Side-chain recognition between a minibinder and a pneumococcal acetyltransferase

The target was 2,3,4,5-tetrahydropyridine-2,6-dicarboxylate N-acetyltransferase from Streptococcus pneumoniae serotype 2.

Target sequence: MTATKMNAQEIIQFIANAEKKTSVKVTFEGQLATAVPSSVVKLGNVLFGDWKDVAPLLEGLVENQDYVVEQDARNSAVPLLDKRAINARIEPGAIIRDQVEIGDNAVIMMGAVINIGAEIGAGTMIDMGAILGGRAIVGKNSHVGAGAVLAGVIEPASAEPVRVGDNVLIGANAVVIEGVQIGSGSVVAAGAIVTQDVPENVVVAGVPARIIKEIDAQTQQKTALEDALRTL

Starting binder sequence: SNYTAADQARDDEVFAQFMETEQAEMALQAEMEASGEWTDEQVEENSALIDRAIVLAAAAMAANKKWFQ

The two are predicted to dock like this:
């Protein structure tokens, strides 16, 4: 189980109160200028800490001769999600912020970007380069297509996040705008721009998206599995 | 894990077909938006591409289940 997830108001306060850091990993040789402060972790010849606390230790040393600095953020406050205990497949290059809940057997592909407060149901796939904005909710066994965008909302806490139900397909490069609710069993066609709530078991397409047909959920799910087995 | 090299090759093919289908969807949508008109024939073609994408997405999801076994 992941850490306890914050609610909308707690996320707002977390962001407001978070300390902005420039976290670095420094590998060095030679003598540090002063004793290592408690804000910096030293393991052998490696330092981890905020650059403002690490930089004074390196006085007298020459960058790229005596030490190398590794960094990937500047004045950042929200950490990435600790993925080590999550029972899901998470591919390299996915960027997932803290306070994201990921259900069992989910698949998060390369280059997905998932903002604070998002929820991903069990068995759901977040495909390459998809973007889940703040507090976006995706149910179980859904597929958020490559490059698709679920708009986010952080403030106010009362604002309704984007919600995608269970067994939904969001097609590649589709955009779901702030506050939209997508009913379970529905399909958003590739490239669609969804500006209004989508009922259950329909297909929407176009810019702006509109309902183009209804889905018999039993028939579609059974037929799709049978066809997939035949082609494999 | 029961996930084999043959499973990977099949999944790669499924994802390739899925991406191709979705590219065709977006190309058709772009054409229809540029013209300002959605003919009955274009709507039917769009619907058929979407049905194929649904099938391919289901196949991809089935592959994910095998990964976890």
């Amino acid at each position: 189980m992941t850490a306890t997830k914050m609610n909308a108001q707690e996320i707002i306060q977390f962001i407001a109160n978070a300390e902005k850091k420039t976290s670095v990993k420094v590998t060095f040789e030679g003598q540090l200028a002063t004793a290592v402060p408690s804000s910096v972790v030293k393991l052998g010849n490696v330092l981890f800490g905020d650059w403002k606390d690490v930089a004074p230790l390196l006085e007298g040393l020459v960058e790229n001769q005596d030490y190398v600095v590794e960094q990937d953020a500047r004045n950042s406050a929200v950490p990435l999600l600790d993925k080590r205990a999550i029972n899901a497949r998470i591919e390299p290059g996915a960027i997932i912020r803290d306070q994201v809940e990921i259900g069992d057997n989910a698949v998060i592909m390369m280059g997905a970007v998932i903002n604070i407060g998002a929820e991903i149901g069990a068995g759901t796939m977040i495909d390459m380069g998809a973007i889940l904005g703040g507090r976006a909710i995706v149910g179980k066994n859904s597929h958020v297509g490559a490059g698709a965008v679920l708009a986010g909302v952080i403030e106010p806490a009362s604002a309704e996040p984007v919600r995608v139900g269970d067994n939904v397909l969001i097609g590649a490069n589709a955009v779901v705008i702030e506050g939209v609710q997508i009913g379970s069993g529905s399909v958003v066609a590739a490239g669609a721009i969804v500006t209004q709530d989508v009922p259950e078991n329909v297909v929407v397409a176009g810019v702006p998206a509109r309902i183009i047909k209804e889905i018999d959920a039993q028939t579609q799910q059974k037929t799709a599995l049978e066809d997939a087995l035949r082609t494999l | 894990s029961n996930y084999t090299a043959a499973d990977q090759a099949r999944d790669d093919e499924v994802f390739a077909q899925f991406m191709e289908t979705e590219q065709a969807e977006m190309a058709l949508q772009a054409e229809m938006e540029a013209s300002g008109e959605w003919t009955d024939e274009q709507v039917e073609e769009n619907s058929a591409l979407i049905d194929r994408a649904i099938v391919l997405a289901a196949a991809a999801m089935a592959a994910n289940k095998k990964w976890f076994q």

Every structure and every effect on binding described here was predicted by computation, not measured.

The first mutant carried I50→L in the binder's second helix, where isoleucine had rested against target A189 and V203. The result was a large predicted loss, and the starting design remained the incumbent. The mutant could not be placed on the target with confidence, so there were no new contacts to interpret. Leucine matches isoleucine in size but branches one carbon farther out, which suggests that this hydrophobic patch was sensitive to shape.

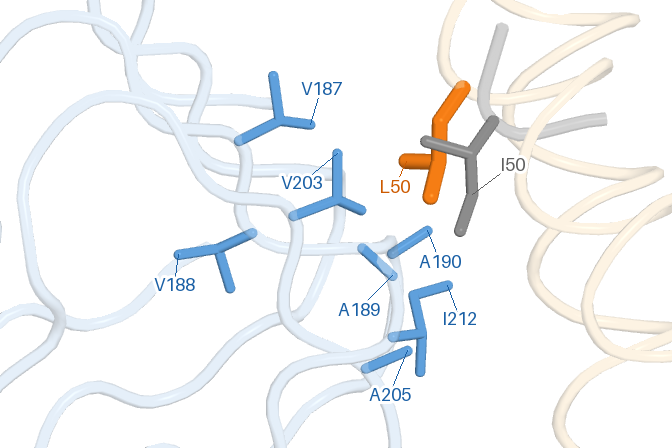
I50→L near target A189 and V203, with the old side chain in gray, the new one in orange and target residues in blue. In every panel, a dashed line is a polar contact in that particular model; the description keeps to bonds found in a majority of the models.

Farther along that helix, M61→Q replaced a methionine that lay against target N141. A predicted loss followed. The glutamine hydrogen-bonded to the backbone of target G123 and touched L225, while binder K65 reached the backbone of target L225 and A228. These bonds may not have repaid the cost of taking a polar amide out of water.

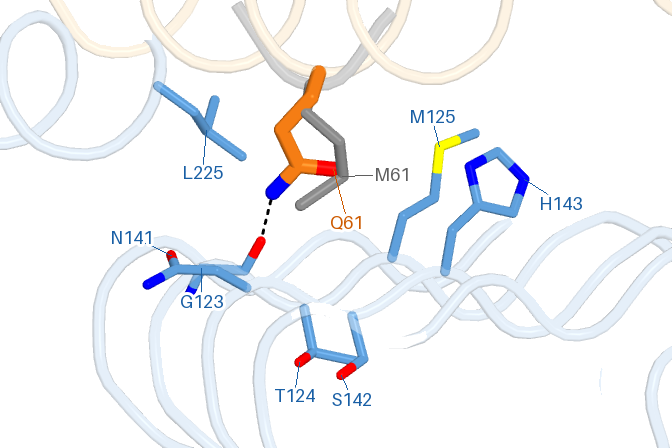
M61→Q among target G123, N141 and L225.

A58→V enlarged a second-helix residue that had no steady target contact. It brought a predicted loss. Valine met target L225 and A228, but binder E33 lost its hydrogen bond to the backbone of target V207. Accommodating the new packing may have disturbed the fit elsewhere, and valine also suits a helix less well than alanine.

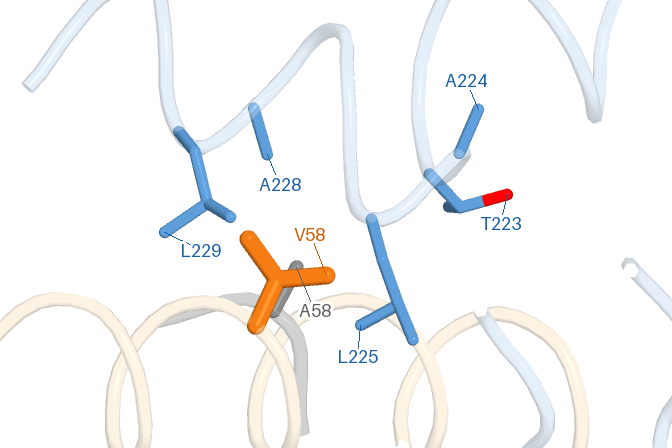
A58→V beside target L225 and A228.

In the first helix, L28→A trimmed a leucine that made no lasting contact with the target. Predicted binding was essentially unchanged, and the incumbent stayed. Alanine found no partner either, so despite some shifts in other contacts, this side chain probably contributed little to recognition.

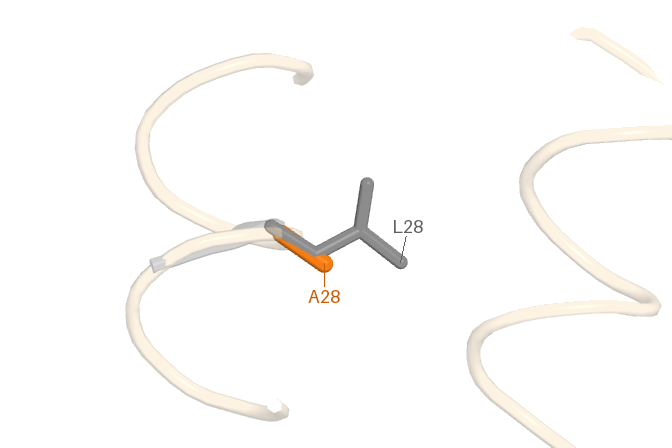
L28→A, with no target residue near enough to be drawn.

The mutation A57→N put an amide on the second helix where alanine had touched target L169. This produced a predicted gain, and the mutant became the incumbent. Asparagine kept that contact and added a hydrogen bond to target H143, while binder F18 settled against target L169 and binder M61 against target M125. The short amide probably supplied a partner for the histidine without disrupting the surrounding packing.

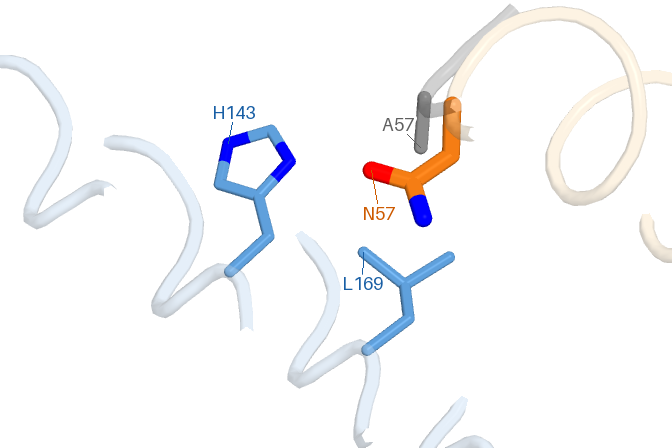
A57→N with target H143 and L169.

The next mutant combined E22→D, M26→E and S47→D. In the first helix, E22 had hydrogen-bonded to the backbone of target A172 and touched A190, and M26 had covered target N173, A190 and G191. In the second, S47 had hydrogen-bonded to target K213. Together the mutations gave a predicted loss. Binder D22 lacked the backbone bond, although E26 bonded to target N173 and binder D47 formed a salt bridge with target K213. Binder M61 also withdrew from target M125 and H143. Burying a charge in place of methionine may have been costly, but no mutation could be blamed individually.

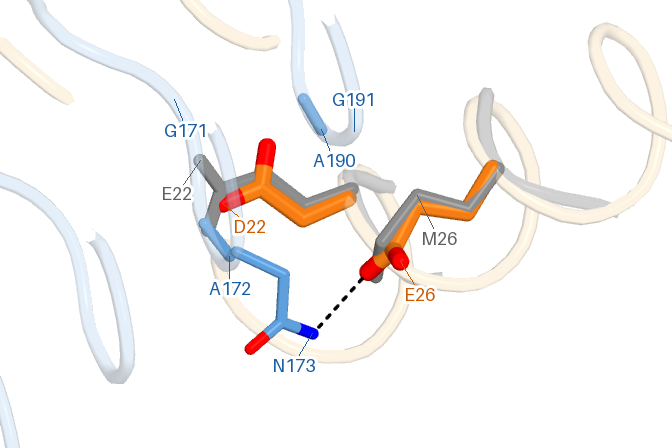
M26→E and E22→D beside target A172, N173, A190 and G191.

D51→Q removed the charge from a second-helix residue that had formed a salt bridge with target K213. The outcome was a predicted loss. Glutamine bonded to target Q220 instead, and binder S47 also lost its hydrogen bond to the lysine. The aspartate had probably organized a small polar network that a neutral amide could not maintain.

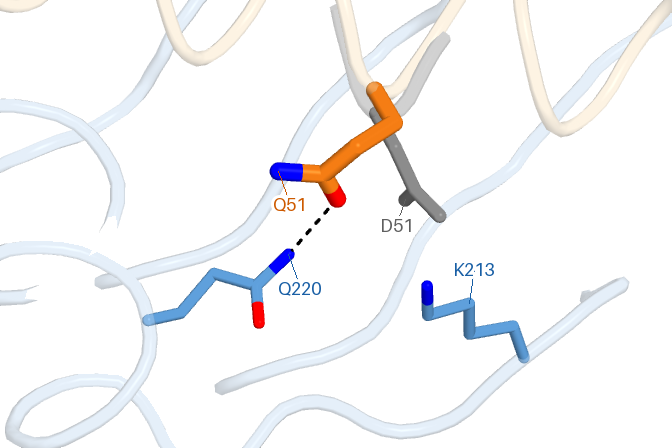
D51→Q with target K213 and Q220.

A59→E added a charge at a second-helix position with no steady partner. There was no clear predicted gain or loss, and the incumbent was retained. The glutamate formed a salt bridge with target R230 but also sat near the negatively charged target D227, so attraction and repulsion may have cancelled.

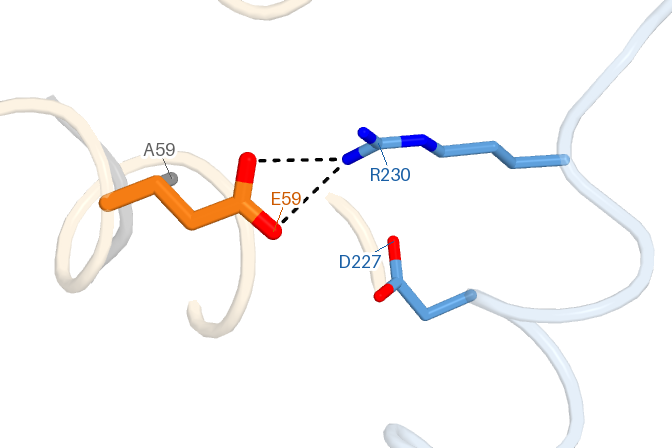
A59→E near target D227 and R230.

F15→Y and A58→N were then tried together. F15, in the first helix, had leaned on target M125, whereas A58 had no regular contact. Predicted binding stayed about level, and the pair was not kept. Tyrosine hydrogen-bonded to target D127 and touched M128, and asparagine bonded to target Q221. Meanwhile binder M19, E25 and M26 lost packing against target A146, A190 and N173, respectively, which may have offset the additions.

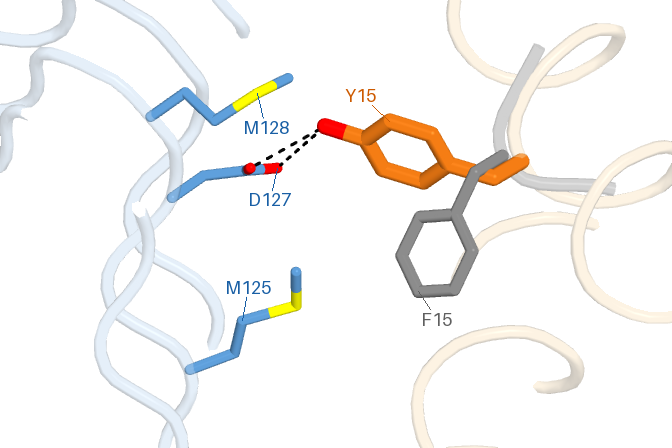
F15→Y among target M125, D127 and M128.

Another mutant paired A59→E with A60→I, replacing adjacent second-helix alanines that had no steady hold on the target. A predicted gain made it the incumbent, with both mutations joining N57. The glutamate again paired with target R230, and isoleucine packed against target M125 as binder F15 moved from that methionine to target D127 and M128. Because A59→E alone had made little difference to the same incumbent, the isoleucine's hydrophobic contact was the likelier cause, though cooperation between the two remained possible.

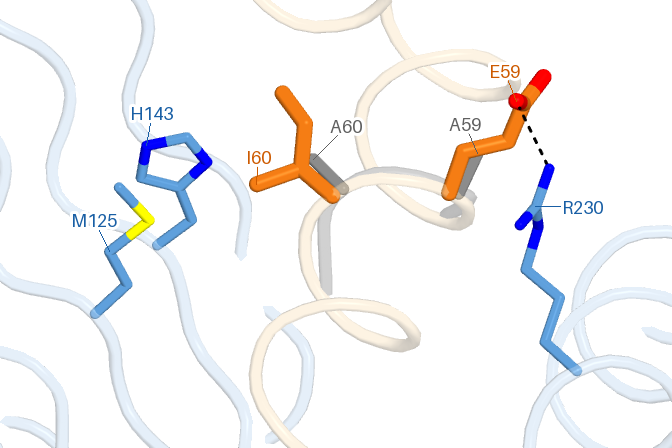
A59→E and A60→I with target M125, H143 and R230.

E22→I placed a hydrocarbon where glutamate had bonded to the backbone of target A172 and lain against A172 and A190. The predicted loss was large. Isoleucine only grazed the two alanines, and its side chain could not make the hydrogen bond. Binder M26 and Q29 also lost their contacts with target G191. The exposed backbone of these loops apparently needed a polar partner, whose removal loosened the neighboring turns of the binder helix.

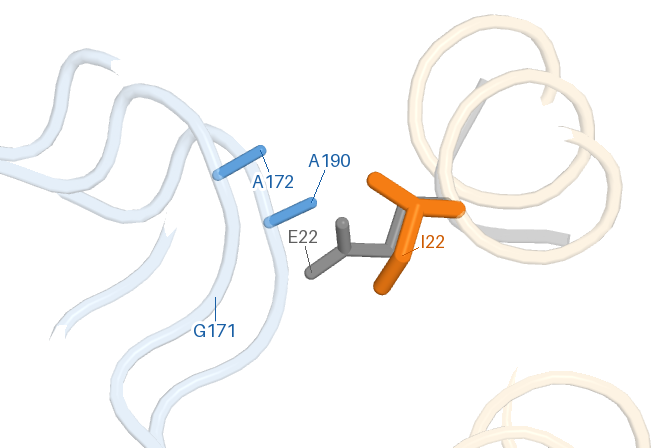
E22→I beside target G171, A172 and A190.

F15→Y and A58→N returned, now accompanied by A63→L in the second helix. In this incumbent, binder F15 touched target D127 and M128, binder A58 touched target T223, and A63 had no steady partner. The combination yielded a predicted gain, and all three mutations were carried forward. Tyrosine preserved the ring's packing and added a hydrogen bond to target D127, while neither N58 nor L63 engaged the target consistently. Unlike in the earlier pairing, the ring already lay beside the aspartate, so the bond may have come without rearrangement. An indirect contribution from the other mutations could not be excluded.

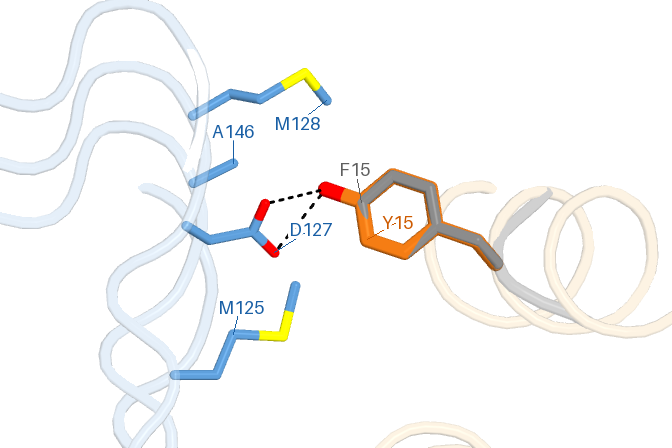
F15→Y with target M125, D127, M128 and A146.

D11→Y introduced an aromatic ring at a first-helix site with no stable target contact. The predicted effect was negligible, leaving the incumbent in place. Tyrosine merely brushed target M125, probably burying too little surface to matter.

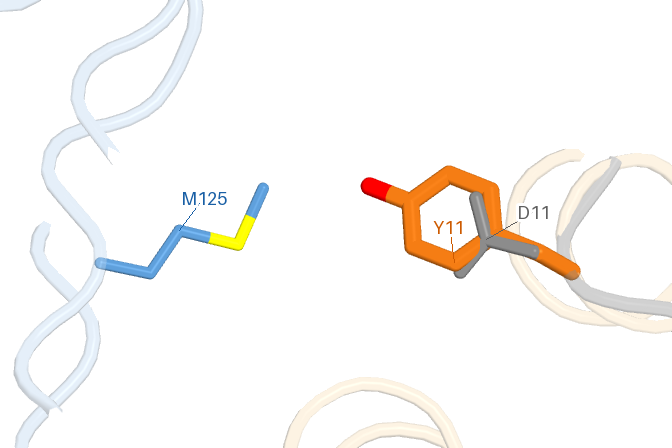
D11→Y near target M125.

In the second helix, N46→L replaced an asparagine that had skimmed target A205 and I212. A slight predicted gain made this mutant the incumbent. Leucine touched the same residues just as lightly, while binder E33 gained packing against target V207 and binder Q29 exchanged a backbone hydrogen bond at target G191 for one at A190. A nonpolar residue may have suited this hydrophobic edge better, but its own contacts did not clearly explain the result.

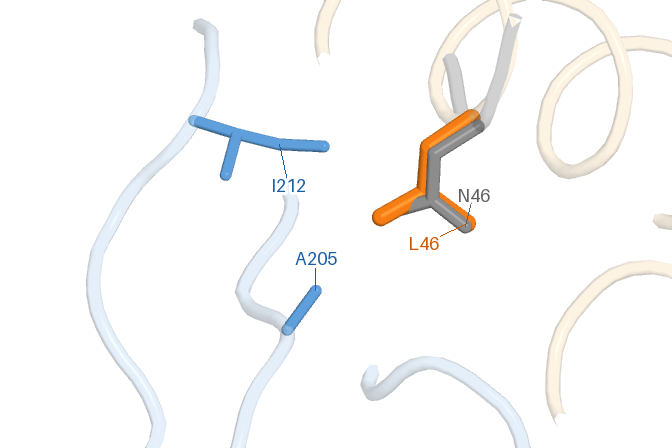
N46→L beside target A205 and I212.

E22→D, this time alone, shortened the glutamate that bonded to the backbone of target A172 and touched A190. Predicted binding held roughly steady, and the incumbent kept its glutamate. Aspartate preserved both the bond and the packing, suggesting that the carboxylate mattered more than its reach. The earlier loss with E22→D, M26→E and S47→D therefore probably involved the other mutations, although the incumbent had changed in between.

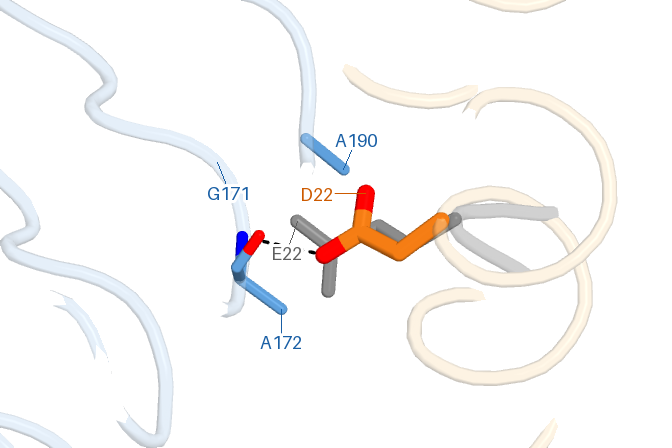
E22→D beside target G171, A172 and A190.

The best design overall carried F15→Y, N46→L, A57→N, A58→N, A59→E, A60→I and A63→L. It showed a large predicted gain over the start, and its interface was modelled with confidence.

Final binder sequence: SNYTAADQARDDEVYAQFMETEQAEMALQAEMEASGEWTDEQVEELSALIDRAIVLNNEIMALNKKWFQ

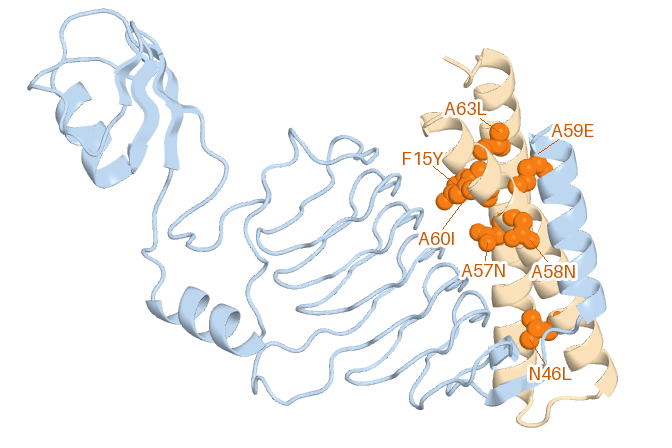
The whole final complex, with the target in pale blue, the binder in pale orange and side chains that differ from the start as orange spheres.

Against this target, the predictions favored well-fitted hydrophobic side chains beside polar groups with specific partners. The most sensitive binder positions were 50, which called for isoleucine against target A189 and V203, and 22, where either glutamate or aspartate could bond to the backbone of target A172. Aspartate was preferred at binder position 51, opposite target K213, and methionine at binder position 61, against target M125, N141 and H143. Binder asparagine 57, bonded to target H143, was the clearest single improvement. Binder isoleucine 60 on target M125 and binder tyrosine 15 at target D127 were favored within combinations, and leucine at binder position 46 was slightly preferred.

The predictions argued against leucine at binder position 50, isoleucine at 22, glutamine at 51 or 61, valine at 58, and the combined acidic substitutions at 22, 26 and 47. The single mutations at 11, 28 and 59 mattered little. A new hydrogen bond or salt bridge was no guarantee of a predicted gain, and tended to help only when the established contacts survived alongside it.